# Reading a nanobody's interface with a HicB antitoxin, swap by swap

The starting design is a nanobody that the prediction cannot place with any certainty on its target, a bacterial HicB family antitoxin from a type II toxin-antitoxin system. All structures and binding outcomes here are computed, not measured.

Target sequence: MKLRDQYLKIVEWSEEDLCYVGSIPGWIGACCHGEEEQKVYRELCQILDEWIELYQQDGKPLPRATAGKS

Starting nanobody: EVQLVESGGGLVQPGGSLTLSCAASGSDSIINYMAWYRQAPGKKRELVAAITFIGRASYMDSVKGRFTISRDNAKNSVYLQMNSLRAEDTAVYYCAAASLGGAGWDYWGQGTLVTVSS

The predicted pose of the binder on its target:
């Protein structure tokens, strides 16, 4: 299980922006946009990995998990 | 509070180039995500290009290969290099920014007009 699997990822259509928006609720927020939801989801995963790496490099604790538990 | 100021708009011939700039001021907060939108008269605003804090860029299909977004995190600035301009690129271009943890576009600039006309 990857660390990014512990966080809820949302891809939703925005009628205001006429595109799909990728977001990480409760932490990063909105962080990518695009016309194809599948590409937005892939970008969202990459962005989340990059933020996790930044927190770990800075010695910051990661936020509480929002997904992936059972 | 963050304030966004656009510049670089103007009149240009088809096939020409312009560089738009947007500077964010007024906060030490991380600006997570910056973008350029445009709105032509009588049309809905559309997302043109966006760039993350880490430098990951994305573009709408019609501008890929012609426009390049970049940012300078030290200056909290974002740029849009527009090449091979066409008449359909005529619009008011708006800078938008989202702070880390924000729900959406928290800040918007006033807009800068780009006119592509022979």
């Amino acid at each position: 299980m990857k660390l990014r699997d512990q966080y809820l990822k949302i891809v939703e259509w925005s009628e205001e922006d006429l595109c799909y928006v990728g977001s990480i609720p409760g932490w990063i927020g909105a962080c990518c946009h695009g016309e194809e939801e599948q590409k937005v989801y892939r970008e969202l995963c990459q962005i989340l990995d990059e933020w996790i790496e930044l927190y770990q490099q800075d010695g910051k604790p990661l936020p509480r998990a929002t997904a992936g538990k059972s | 509070e963050v304030q966004l100021v656009e510049s670089g708009g103007g009149l240009v011939q088809p096939g020409g180039s312009l560089t738009l700039s947007c500077a964010a001021s007024g906060s030490d907060s991380i600006i997570n995500y910056m973008a350029w939108y445009r709105q032509a008269p009588g049309k809905k605003r559309e997302l043109v290009a966006a760039i993350t804090f880490i430098g990951r860029a994305s573009y709408m299909d019609s501008v890929k290969g012609r426009f390049t977004i970049s940012r300078d995190n030290a200056k909290n600035s974002v740029y849009l290099q527009m090449n091979s301009l066409r008449a359909e690129d005529t619009a008011v271009y708006y800078c938008a920014a989202a702070s880390l943890g924000g729900a959406g576009w928290d800040y918007w600039g006033q807009g800068t007009l780009v006119t592509v006309s022979s």

Numbering runs sequentially along each chain, without an antibody scheme. Each variant makes one swap in the baseline, the best design so far, within the binding loops CDR1, CDR2 or CDR3.

## 1. L100P

Q: The binder's Leu100, in CDR3, has no reliably modelled contacts. What happens when it becomes proline?

A: The variant comes out behind in the prediction, and its placement is also uncertain. Proline may bend the loop awkwardly or lack leucine's hydrophobic reach.

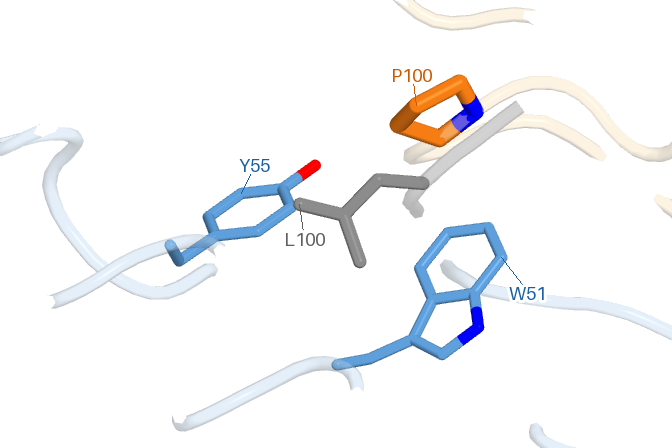
L100P with the old binder overlaid on the new pose, showing the old side chain in gray, the new in orange, and target Trp51 and Tyr55 in blue. In every panel, a dashed line is a polar contact in that particular model; the text goes by what most predictions agree on, which may be fewer bonds.

## 2. N32F

Q: In CDR1, the binder's Asn32 has no clear partner. How does phenylalanine fare there?

A: It is predicted to bind worse. The ring may be too bulky, though there is no dependable structure to check.

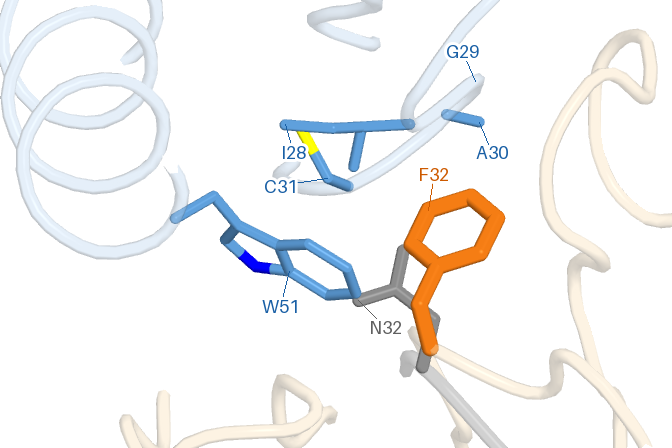
N32F beside target Ile28, Gly29, Ala30, Cys31 and Trp51.

## 3. N32P

Q: What about proline in place of the same Asn32?

A: Predicted binding is about unchanged, and the pose stays unresolved. A compact residue seems tolerable in this background, but the baseline keeps asparagine.

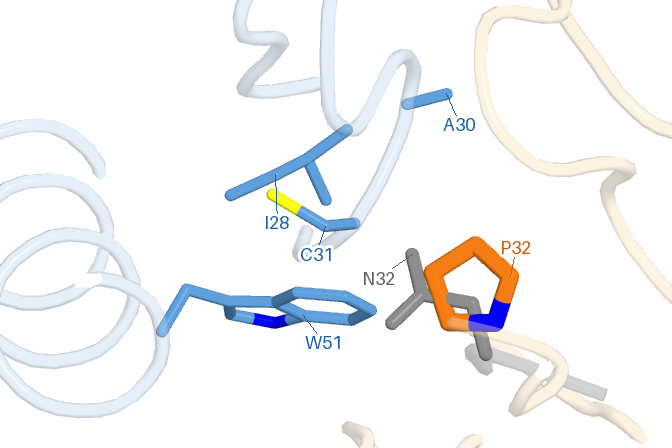
N32P with target Ile28, Ala30, Cys31 and Trp51.

## 4. R56I

Q: The binder's Arg56, in CDR2, has no assignable contacts. What does trading its charge for hydrophobic isoleucine do?

A: The two designs come out roughly level in the prediction, so arginine stays. Neither is placed well enough to say why.

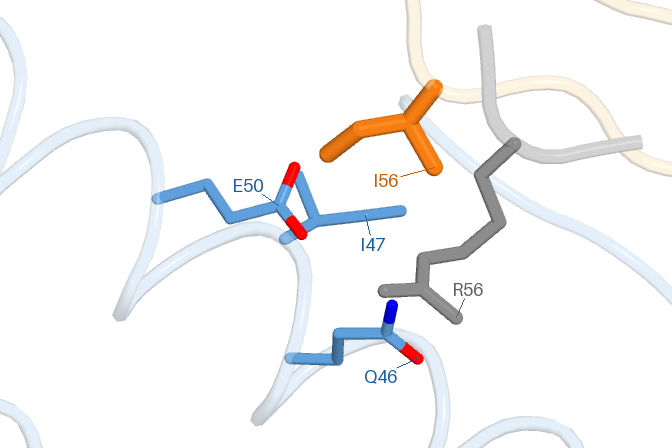
R56I near target Gln46, Ile47 and Glu50.

## 5. G101A

Q: Alanine adds a methyl group to the binder's Gly101, a CDR3 residue whose partners are unclear. What follows?

A: The swap is computed to be unfavorable. No firm pose emerges, but the loop may need glycine's flexibility or small size.

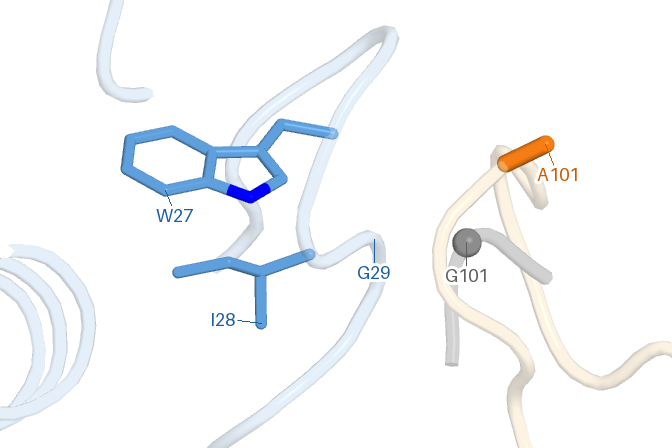
G101A alongside target Trp27, Ile28 and Gly29.

## 6. L100S

Q: With its contacts still undefined, how does the binder's Leu100 compare with small, polar serine?

A: Serine makes a poorer predicted binder, again of uncertain placement. Together with the proline result, this suggests that leucine's hydrophobic side chain is useful.

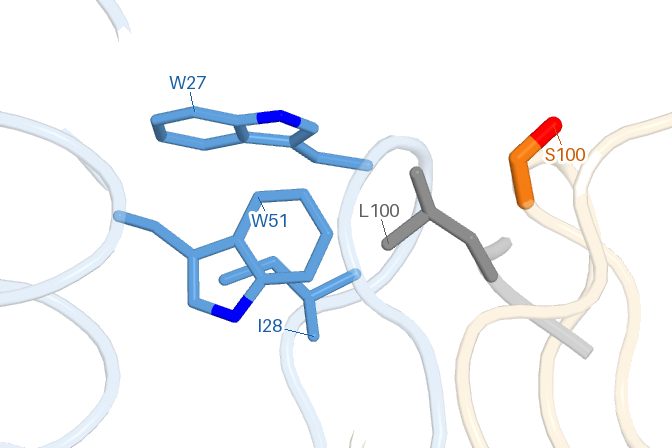
L100S near target Trp27, Ile28 and Trp51.

## 7. S58Y

Q: The binder's Ser58, in CDR2, has no established contacts. What if it grows into tyrosine?

A: This variant is predicted to bind better and becomes the baseline. The model now settles on a pose, with Tyr58 resting against target His33 and Gly34 and hydrogen bonding to Glu35. Glycine leaves the target's strand exposed, which probably suits a flat ring.

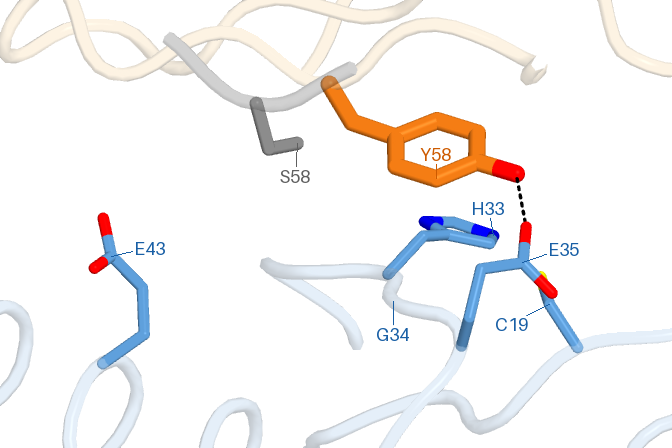
S58Y among target Cys19, His33, Gly34, Glu35 and Glu43.

## 8. Y33T

Q: The binder's Tyr33, in CDR1, lies along the target strand from Ala30 to His33 and hydrogen bonds to that histidine. How does threonine do instead?

A: It comes out far behind in the prediction, and the pose is no longer reliable. Threonine keeps a hydroxyl but is probably too short to cover the strand.

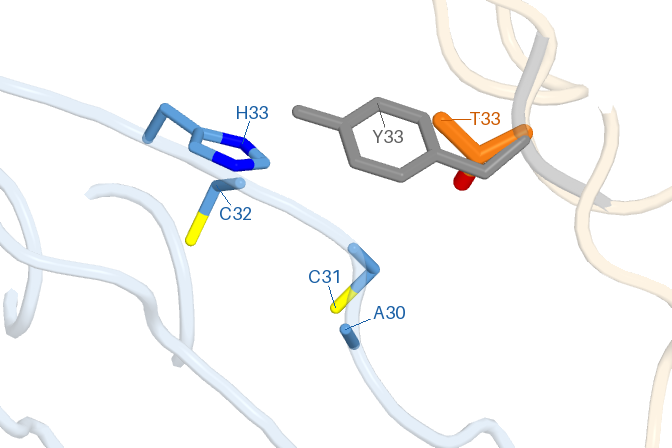
Y33T overlaid on the baseline pose, with target Ala30, Cys31, Cys32 and His33.

## 9. L100F

Q: The binder's Leu100 now nestles against target Ile28 and Trp51. What does phenylalanine do here?

A: The swap is predicted to destabilize the complex greatly, leaving no clear placement. Since proline and serine also lost ground, the site seems to select for leucine's shape as well as its hydrophobicity.

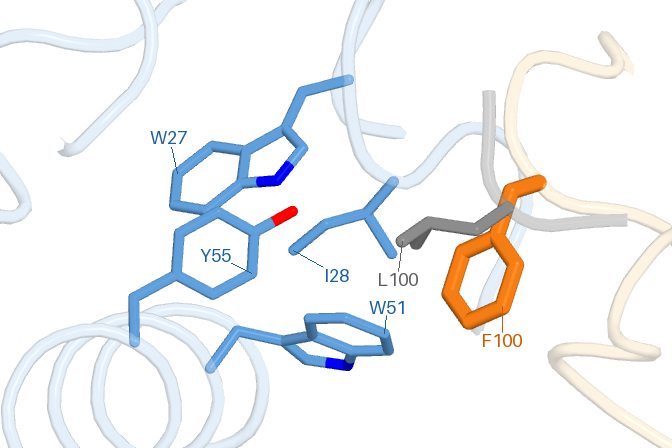
L100F beside target Trp27, Ile28, Trp51 and Tyr55.

## 10. I54E

Q: In CDR2, the binder's Ile54 touches Ile47 and Glu50 on the target's helix. What if it becomes glutamate?

A: The result is a much poorer predicted binder with no settled pose. A negative charge is likely repelled by Glu50 and costly to bury against Ile47.

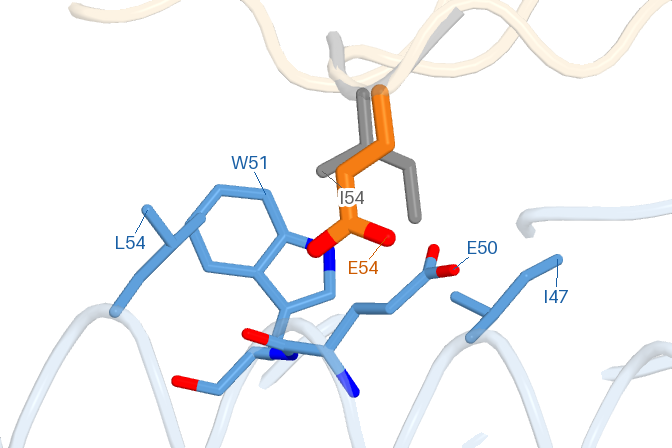
I54E overlaid on the baseline pose, with target Ile47, Glu50, Trp51 and Leu54.

## 11. Y58E

Q: The binder's Tyr58 meets target His33, Gly34 and Glu35. How does glutamate compare?

A: It is computed to be strongly unfavorable, and the placement turns uncertain. Losing the ring while bringing a like charge toward Glu35 is a plausible cause.

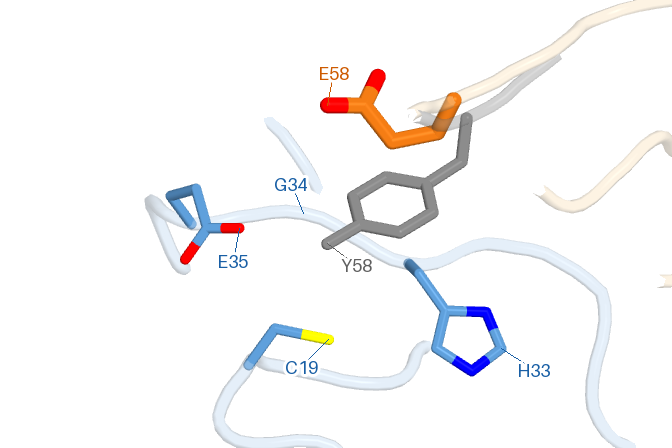
Y58E overlaid on the baseline pose, with target Cys19, His33, Gly34 and Glu35.

## 12. N32Y

Q: The binder's Asn32 now hydrogen bonds to the backbone of target Ile28. What happens with tyrosine?

A: The variant is predicted to bind far worse and cannot be placed securely. As with phenylalanine earlier, a large ring may not fit so near the target's backbone.

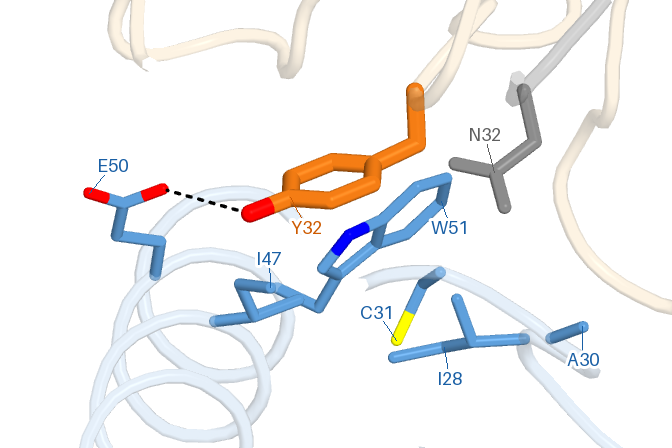
N32Y among target Ile28, Ala30, Cys31, Ile47, Glu50 and Trp51.

## 13. I54F

Q: Back at the binder's Ile54, against target Ile47 and Glu50, what does phenylalanine do?

A: It comes out far ahead in the prediction and joins Tyr58 in the baseline. Phe54 lies against target Glu50, Trp51 and Leu54, further along the helix. Covering that largely hydrophobic patch apparently outweighs a loss nearby, the salt bridge between binder Arg56 and target Glu43.

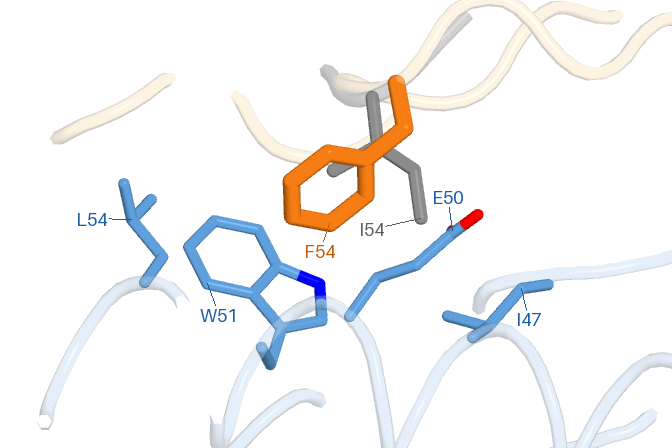
I54F with target Ile47, Glu50, Trp51 and Leu54.

## 14. R56N

Q: The binder's Arg56 now leans on target Gln46 and Ile47, hydrogen bonds to Gln46 and forms a salt bridge with Glu50. How does asparagine fare?

A: The swap is predicted to destabilize the complex severely, and the pose becomes doubtful. Asparagine probably lacks the reach and charge for this acidic helix. Isoleucine may have been neutral earlier because that baseline had no defined interface to lose.

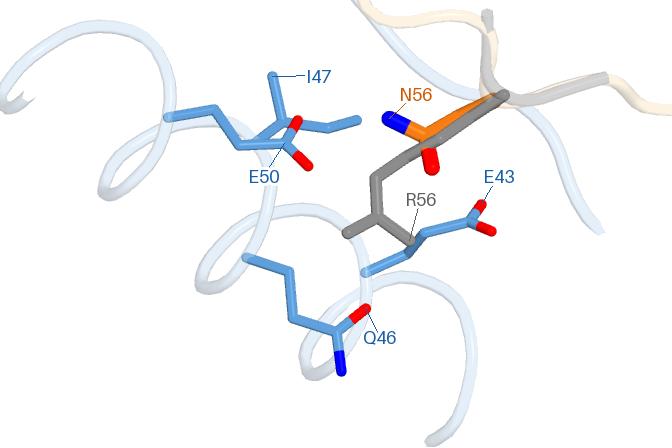
R56N overlaid on the baseline pose, with target Glu43, Gln46, Ile47 and Glu50.

## 15. N32F

Q: In this baseline, the binder's Asn32 hydrogen bonds to the backbone of target Ile28 and Ala30. What does phenylalanine do in the new setting?

A: It gives a far poorer predicted binder with no trustworthy pose. Those hydrogen bonds may matter, but proline's neutral result in the starting design makes crowding the more consistent explanation.

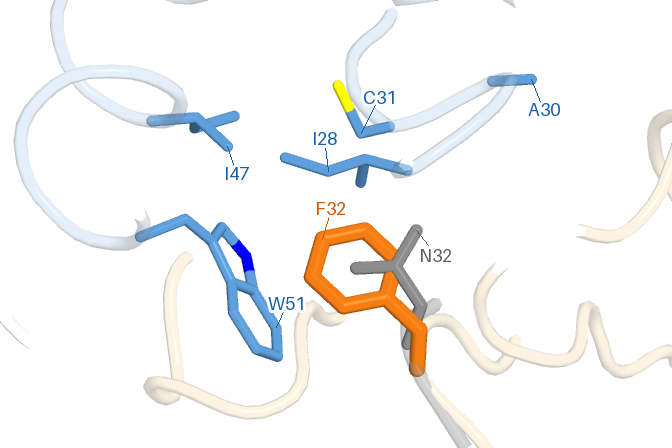
N32F near target Ile28, Ala30, Cys31, Ile47 and Trp51.

## 16. T52V

Q: The binder's Thr52, in CDR2, only grazes target Cys31 and Ile47. What if it becomes valine, exchanging a hydroxyl for a methyl?

A: The swap is computed to be favorable and is kept. Val52 sits against target Cys32 and Ile47, a nonpolar spot that probably prefers the methyl.

Other contacts shift and may contribute. Binder Arg56 regains its salt bridge to target Glu43 but loses its hydrogen bond to Gln46 and its contact with Ile47. Binder Gly101 gains a backbone hydrogen bond with target Ile28, while binder Tyr33 lets go of target Ala30.

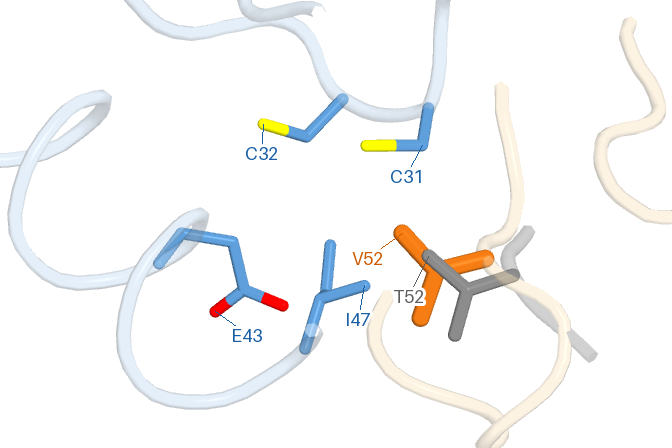
T52V beside target Cys31, Cys32, Glu43 and Ile47.

## The resulting design

The best design carries S58Y, I54F and T52V. It is predicted to bind far better than the start, with a confidently modelled interface.

Final sequence: EVQLVESGGGLVQPGGSLTLSCAASGSDSIINYMAWYRQAPGKKRELVAAIVFFGRAYYMDSVKGRFTISRDNAKNSVYLQMNSLRAEDTAVYYCAAASLGGAGWDYWGQGTLVTVSS

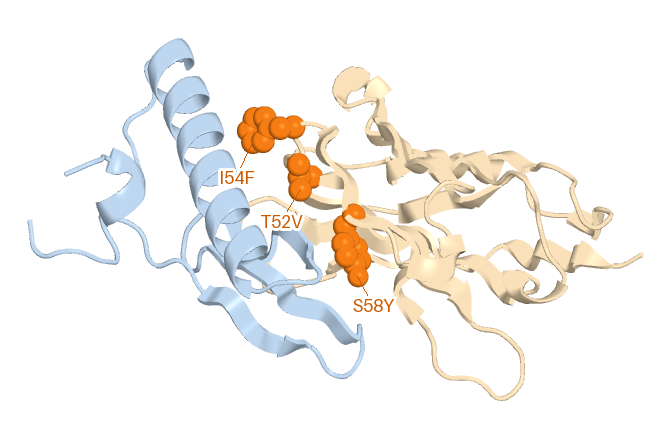
The whole final complex, with the target in pale blue, the binder in pale orange and the side chains changed from the start as orange spheres.

## What this target wants from a binder

Along the target's strand, the predictions favor aromatic rings that can also hydrogen bond: binder Tyr33 over target Cys31 to His33, and binder Tyr58 over Cys19 and His33 to Glu35.

On the helix, they favor hydrophobic side chains next to a long positive one. Binder Val52 meets target Ile47, binder Phe53 and Phe54 meet Trp51, and binder Arg56 pairs with Glu43 and Glu50.

Around target Ile28, fit seems to count most, with leucine preferred at binder position 100, glycine at 101 and a compact residue such as asparagine at 32. In the framework, binder Tyr37 and Leu47 touch target Asp17, and binder Asp61 sits near the like-charged Glu35, but no variant tests these positions.

The predictions argue against acidic residues at binder positions 54 and 58, aromatic rings at 32 and 100, and shortening Tyr33 or Arg56 to small polar residues.